The target was the putative endonuclease SegE-like GIY-YIG domain-containing protein from Enterobacterales, or possibly one domain of it: MWDMFFKDDWDISEVTDGNYSAFVYVIQFPDDGSFYFGFKQIFRRIKDAKKIKGSTVLNESDWKTYSSSSKTVQQRIDNGEHHTKHILWCFASNTEATLVETALIALYGTRYDCLNKAIMAKTKLRKDKGLQLDVIRRIMECF

The starting design was a 65-residue minibinder: RRRRAERRSPRSRRRRRRLRYFRRLYRYYRRLLEALSRNGNSDANREQIRELYKFLYRLQQLIAQ

The predicted pose of the binder on its target:
Amino acid sequence: MWDMFFKDDWDISEVTDGNYSAFVYVIQFPDDGSFYFGFKQIFRRIKDAKKIKGSTVLNESDWKTYSSSSKTVQQRIDNGEHHTKHILWCFASNTEATLVETALIALYGTRYDCLNKAIMAKTKLRKDKGLQLDVIRRIMECF
Amino acid sequence: RRRRAERRSPRSRRRRRRLRYFRRLYRYYRRLLEALSRNGNSDANREQIRELYKFLYRLQQLIAQ
């Protein structure tokens, strides 16, 4: 079950409203204070929201039941550990979502309580007038 | 209309002051947590670490508002 992290900025119904292709999330384990940043595509085979308007077939991914690509994080969840799942931000493109995910892992990944182990993503750097930097700064205020 | 942030309004200024205060507290208690984590796993340290994470989670929610 996903909740929105910034509840004054986002409602959960916006995730599938056709403006976004992917989201960046955080999973937190309150018992030991550990956390994990991740990325999830919202619709199958759609990497950019521009393609949603032209599509006659729009299938959601498994995002509602999805937890993590990390085997360790998924195993802890499957073992019944208390955890929270929050969507940090939704993005119009997978390129933007991947950039923000990568930045968060780089900022926090060497902390002892961060469960991310690597940055393996490749993404394009786009001139966006600081838009994604503003998103990163907003998230940094909370970690 | 939904805005991701309104800048420079009086309500935004008060919100930003509160945010700076909560963020300063978050950083202080995060440093304390890291220091306790380095000092070992006594029963008292484990309880204090748990309470610090509880407090940090409350600060996180306040900052995210």

The site combined exposed aromatic side chains with charged loops. The binder's arginine-rich N-terminal loop lay by target Asp9, Trp10 and Trp89. Its first helix ran past target Glu141, Phe143 and Arg111 to Asp113, while its second covered target Phe5, Phe6, Cys142 and the stretch from Gln28 to Gly33. All structures and binding effects were computed rather than measured, and may be mistaken. Each mutant was compared with the parent sequence, the best design up to that point.

## Mutant 1

The binder received threonine in place of Arg3, lysine in place of Arg4 and aspartate in place of Leu33. Arg3 and Leu33 had only grazed the target, but Arg4 had packed against target Trp10 and Trp89, hydrogen-bonded to Asp9 and Tyr20, and paired with Glu14.

This mutant was predicted to bind far worse than the parent sequence and was discarded. No reliable pose emerged. Lysine may have lacked the flat guanidinium group this arrangement needed, or aspartate may have unsettled the first helix.

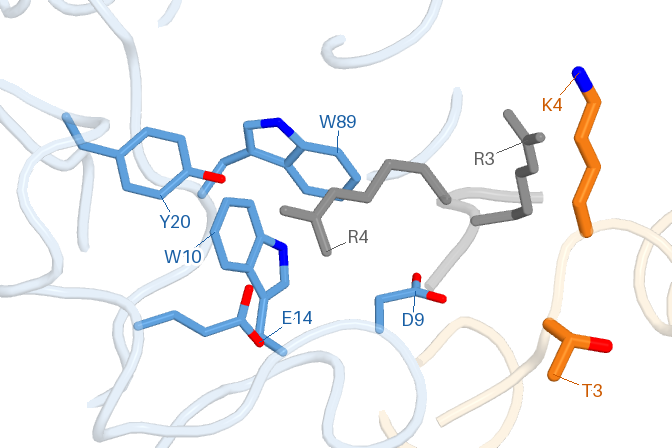
Lysine and threonine in place of Arg4 and Arg3 near target Asp9, Trp10 and Glu14, with old side chains gray, new ones orange and target residues blue. Only one of the repeated predictions is pictured each time, with dashes for its possible hydrogen bonds; the text follows the consensus of the predictions, so the two can differ.

## Mutant 2

Valine was put in place of Gln60, which had packed against target Phe5 from the second helix and hydrogen-bonded to target Gln28 and the Cys142 backbone.

Predicted affinity fell steeply, and the change was dropped. The binder could not be placed with confidence. Valine is short, favors helices poorly and cannot form side-chain hydrogen bonds, so it probably failed to bridge these two target segments.

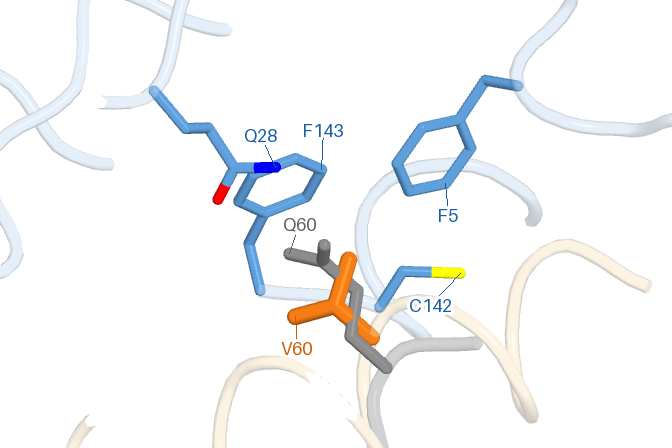
Valine in place of Gln60, near target Phe5, Gln28 and Cys142.

## Mutant 3

This mutant carried proline in place of Arg1, which had made no lasting target contact.

The change strengthened the modelled interaction and entered the parent sequence. Pro1 packed against target Trp10, and binder Arg2 hydrogen-bonded to the backbone of target Lys7 and Asp9, while Arg4 left Trp10, Glu14 and Trp89. Proline's ring stacks well on tryptophan, and may have anchored the rearranged loop.

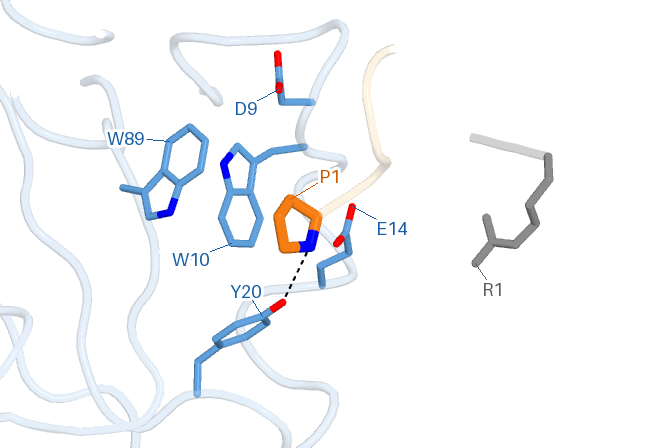
Proline in place of Arg1, near target Asp9, Trp10 and Trp89.

## Mutant 4

Aspartate was introduced in place of Glu34, which had brushed target Arg111, and leucine in place of Ile63, which had rested on target Glu141 and Cys142.

The pair seemed to enhance predicted affinity and was retained. Asp34 hydrogen-bonded to target Tyr112. Leu63 stayed against Cys142, and its backbone, like that of binder Gln65, bonded to target Arg138. Either helix may have become better seated.

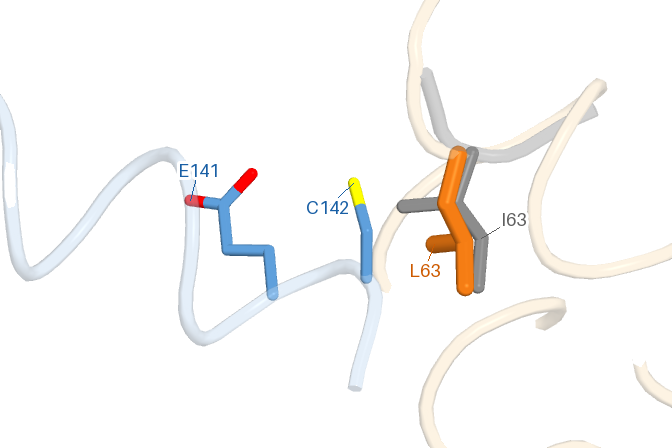
Leucine in place of Ile63, beside target Glu141 and Cys142.

## Mutant 5

The changes were glutamine in place of Tyr26, methionine in place of Leu33 and phenylalanine in place of Tyr53. Tyr26 had packed against target Phe143, and Leu33 had skimmed Tyr112. Tyr53 had covered target Asp32 and Gly33 and hydrogen-bonded to Asp113.

The result was a far weaker predicted binder, with no dependable pose, and it was set aside. Losing the ring at position 26 or the hydroxyl at position 53 could each have been responsible.

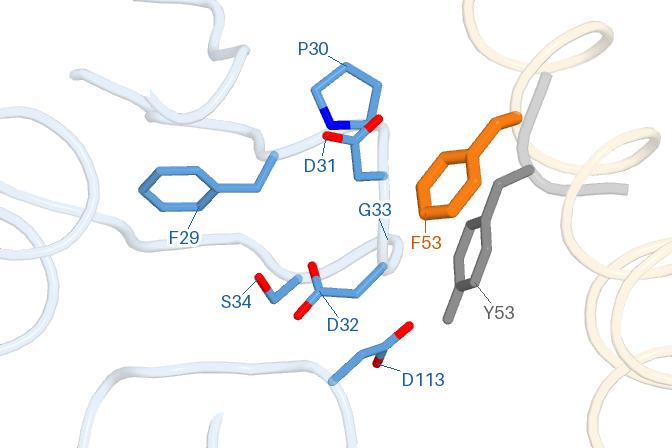
Phenylalanine in place of Tyr53, near target Asp32, Gly33 and Asp113.

## Mutant 6

Serine was put in place of Arg3 and proline in place of Arg4, neither of which held a steady contact in this parent.

The mutant was predicted to bind about as well as the parent sequence, which was kept. Pro4 settled against target Trp89, Asp134, Val135 and Arg138, and binder Arg7 reached Asp9, Trp10 and Glu14. The loop apparently had alternative arrangements of similar worth.

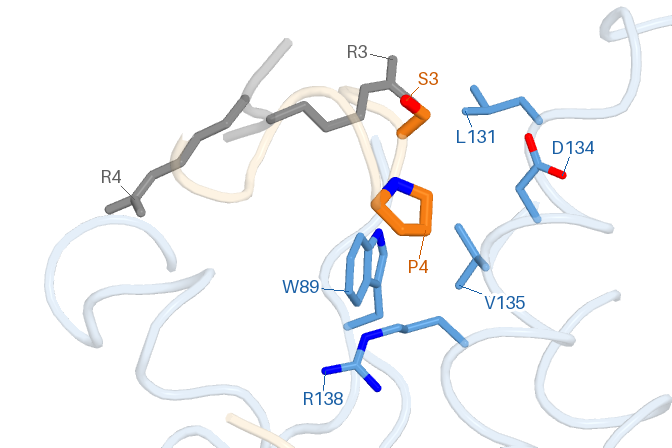
Proline and serine in place of Arg4 and Arg3, near target Trp89, Val135 and Arg138.

## Mutant 7

This mutant combined arginine in place of Leu19, valine in place of Ser37 and tryptophan in place of Tyr57. Leu19 had lacked a steady contact, Ser37 had packed against and hydrogen-bonded to target Tyr112, and Tyr57 had lain on target Gln28 and Pro30.

Predicted affinity rose, and all three changes were carried forward. Val37 kept the packing on Tyr112, Arg19 lay against target Arg138 despite their like charges, and Trp57 only grazed Gln28 and Thr84. Binder Tyr53 gained packing against target Asp113. A nonpolar valine may have suited the Tyr112 ring, but the contacts did not clearly explain the gain.

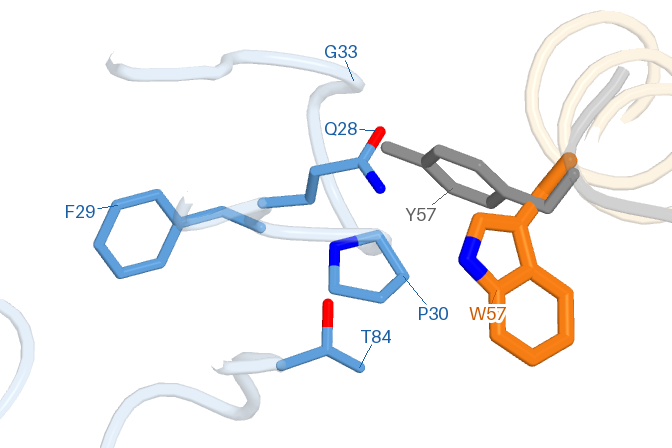
Tryptophan in place of Tyr57, near target Gln28, Pro30 and Thr84.

## Mutant 8

The binder received proline in place of Arg4 and histidine in place of Arg7, both then without persistent contacts.

The modelled interaction was essentially unaltered, and neither change was adopted. Pro4 again occupied the patch around target Trp89, but binder Pro1 moved from target Trp10 to Leu131, suggesting an exchange of contacts with no net gain.

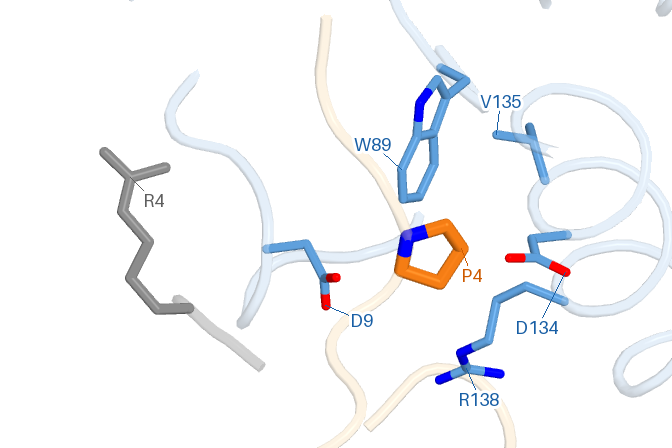
Proline in place of Arg4, near target Trp89, Asp134 and Arg138.

## Mutant 9

Leucine was put in place of both Arg2 and Arg30. Arg2 had bonded to the backbone of target Lys7 and Asp9 and packed against Asp11. Arg30 had lain along target Arg111 and formed a salt bridge with Asp113.

These changes seemed to diminish predicted affinity and were rejected. Leu2 preserved the backbone pairing with Asp9 but not the bond to Lys7. Leu30 could not form the salt bridge, and binder Asp34 lost target Tyr112, so the first helix had probably loosened.

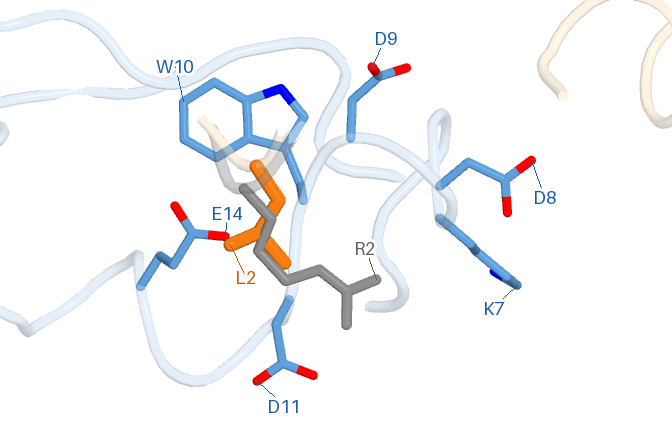
Leucine in place of Arg2, near target Lys7, Asp9 and Asp11.

## Mutant 10

Proline in place of Arg4 and histidine in place of Arg7, both at uncontacted positions, were joined by phenylalanine in place of Tyr26, the partner of target Phe143.

The binder was predicted to hold on much like the parent sequence, which stood. Pro4 returned to target Trp89 and Phe26 still packed against Phe143, implying that the hydroxyl was dispensable.

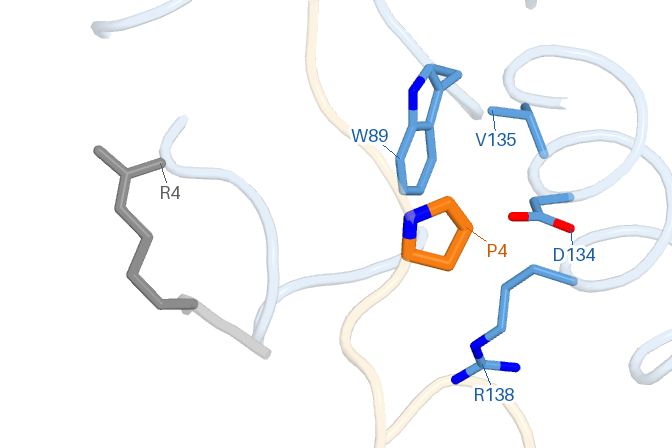
Proline in place of Arg4, near target Trp89, Val135 and Arg138.

## Mutant 11

The changes were alanine in place of Pro1 and isoleucine in place of both Arg23 and Arg30. Pro1 had rested on target Trp10, Arg23 had hydrogen-bonded to the backbone of target Met140, Glu141 and Phe143, and Arg30 had paired with target Asp113.

This mutant was predicted to bind far worse and was abandoned. Ala1 still touched Trp10 and Ile23 packed against Glu141, but the arginines' polar bonds were gone, and binder Asp34 again lost target Tyr112. Nonpolar side chains probably could not satisfy these carbonyl and carboxylate groups.

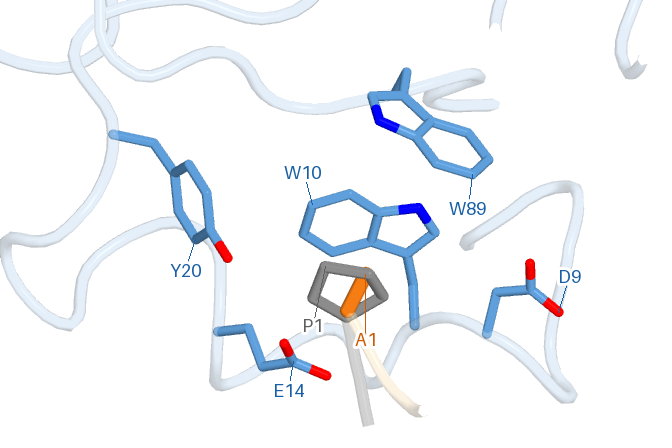
Alanine in place of Pro1, near target Trp10, Glu14 and Tyr20.

## Mutant 12

Methionine was put in place of Arg27, a first-helix residue with no lasting target contact.

Predicted affinity held, and the parent sequence remained. Met27 also stayed clear of the target, which presumably explained the tolerance.

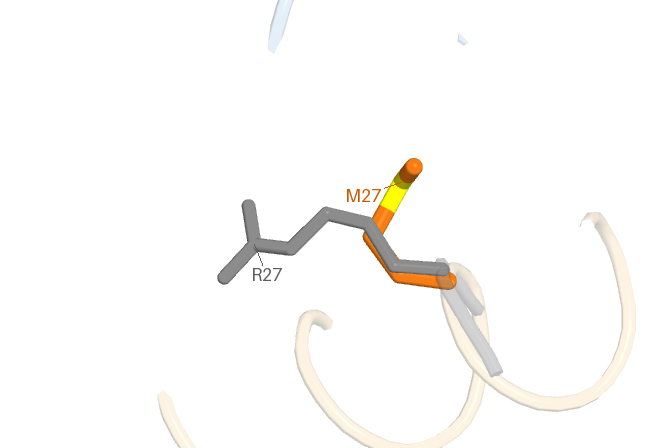
Methionine in place of Arg27, with no target residue close enough to draw.

## Mutant 13

This mutant carried histidine in place of Pro1, tryptophan in place of Arg3 and glycine in place of Ala64. Pro1 had packed against target Trp10, and Arg3 had by now formed salt bridges with target Asp8 and Asp9. Ala64 had packed against target Phe5 and Phe6, its backbone bonded to Arg138.

The changes greatly weakened the modelled interaction and were discarded. His1 and Trp3 shifted onto target Trp89, the salt bridges at position 3 vanished, and Gly64 made only glancing contacts. Glycine may also have frayed the helix end, though the three effects were inseparable.

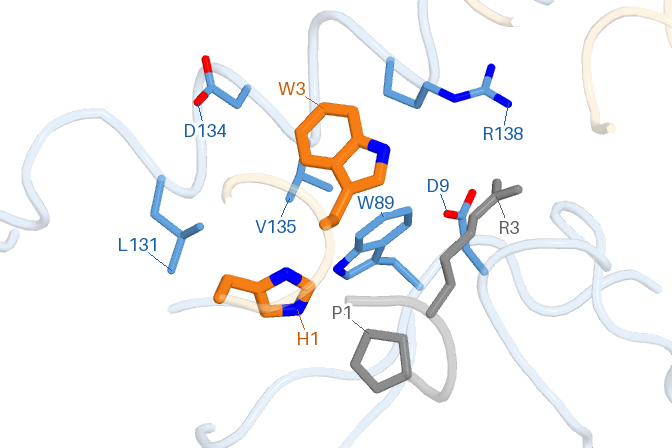
Tryptophan and histidine in place of Arg3 and Pro1, near target Asp9, Trp89 and Leu131.

## Mutant 14

Proline in place of Arg4 was paired with lysine in place of Leu62, neither old residue having steadily touched the target.

The pair seemed to leave predicted affinity intact and was not retained. Lys62 stayed out of the interface, while Pro4's packing around target Trp89 was perhaps offset by Pro1 leaving target Trp10.

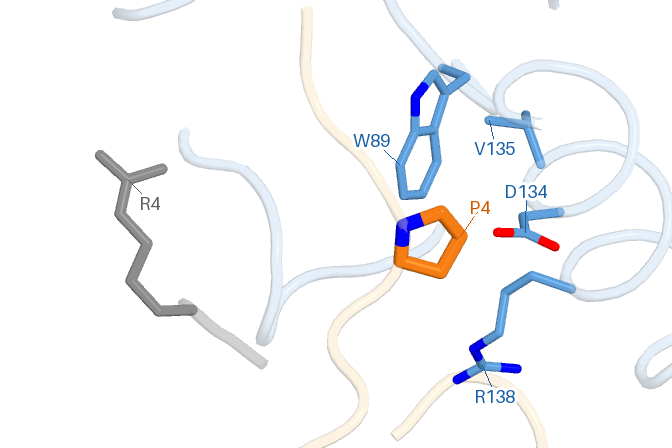
Proline in place of Arg4, near target Trp89, Asp134 and Val135.

## Mutant 15

Histidine in place of Arg7, a loop residue lacking steady contacts, was tested alone.

The result was predicted to bind like the parent sequence, which was kept. His7 found no partner either, so this charge appeared unnecessary.

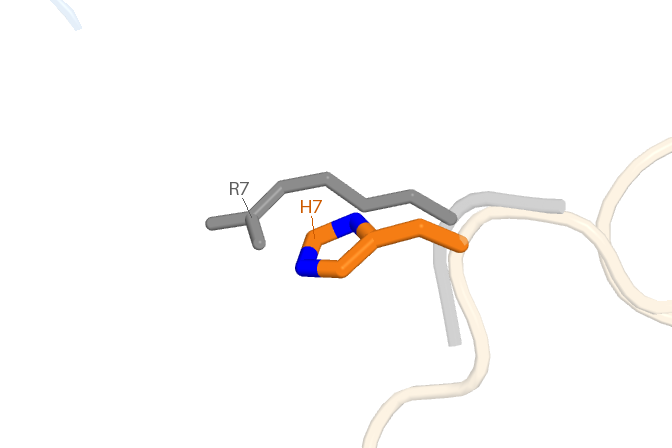
Histidine in place of Arg7, with no target residue near enough to show.

## Mutant 16

The binder received proline in place of Arg4 and isoleucine in place of Phe55, both without stable target contacts.

It was predicted to bind about as well as the parent sequence and did not replace it. Ile55 remained clear of the target, and the loop again traded Pro1 on target Trp10 for Pro4 around Trp89, apparently evenly.

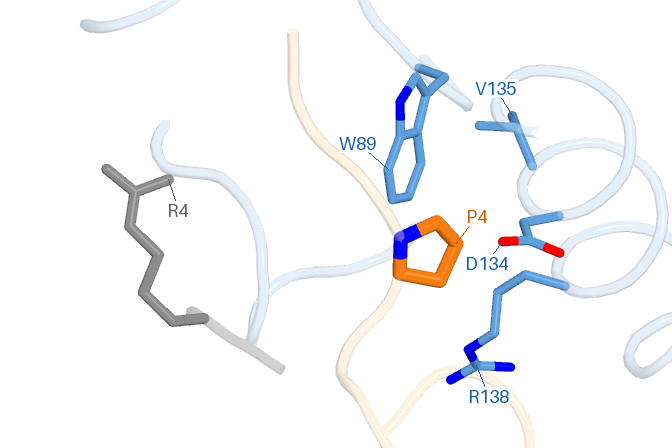
Proline in place of Arg4, near target Trp89, Asp134, Val135 and Arg138.

## The resulting design

The best design was mutant 7, which carried Pro1, Arg19, Asp34, Val37, Trp57 and Leu63 and was predicted to bind far better than the start, with a confidently modelled interface: PRRRAERRSPRSRRRRRRRRYFRRLYRYYRRLLDALVRNGNSDANREQIRELYKFLWRLQQLLAQ

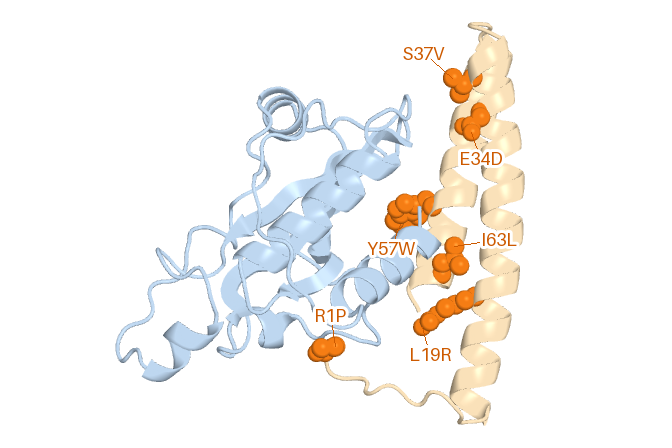
The final complex, with the target pale blue, the binder pale orange and side chains differing from the start as orange spheres.

The predictions favored a binder that met the target's exposed rings with nonpolar surfaces and its carbonyls and acids with hydrogen-bond donors. The clearest single-change evidence supported proline at binder position 1, against target Trp10, and glutamine at position 60, between target Gln28 and Cys142.

Combined changes pointed to arginines at positions 2 and 3 for the target's Lys7 to Asp11 loop, at 23 for its C-terminal backbone and at 30 for its Asp113. They also favored an aromatic ring at 26 against target Phe143, tyrosine at 53 by Asp113, aspartate at 34 and valine at 37 around Tyr112, and leucine at 63 and alanine at 64 over Cys142, Phe5 and Phe6. Arg19 and Trp57 accompanied a gain without a clear role.

Positions 7, 27, 55 and 62 tolerated the changes tried, as did position 4 once Pro1 was present. The predictions argued against valine at position 60 and, less directly, against nonpolar replacements for Arg23 or Arg30, loss of the ring at 26 or the hydroxyl at 53, and glycine at 64.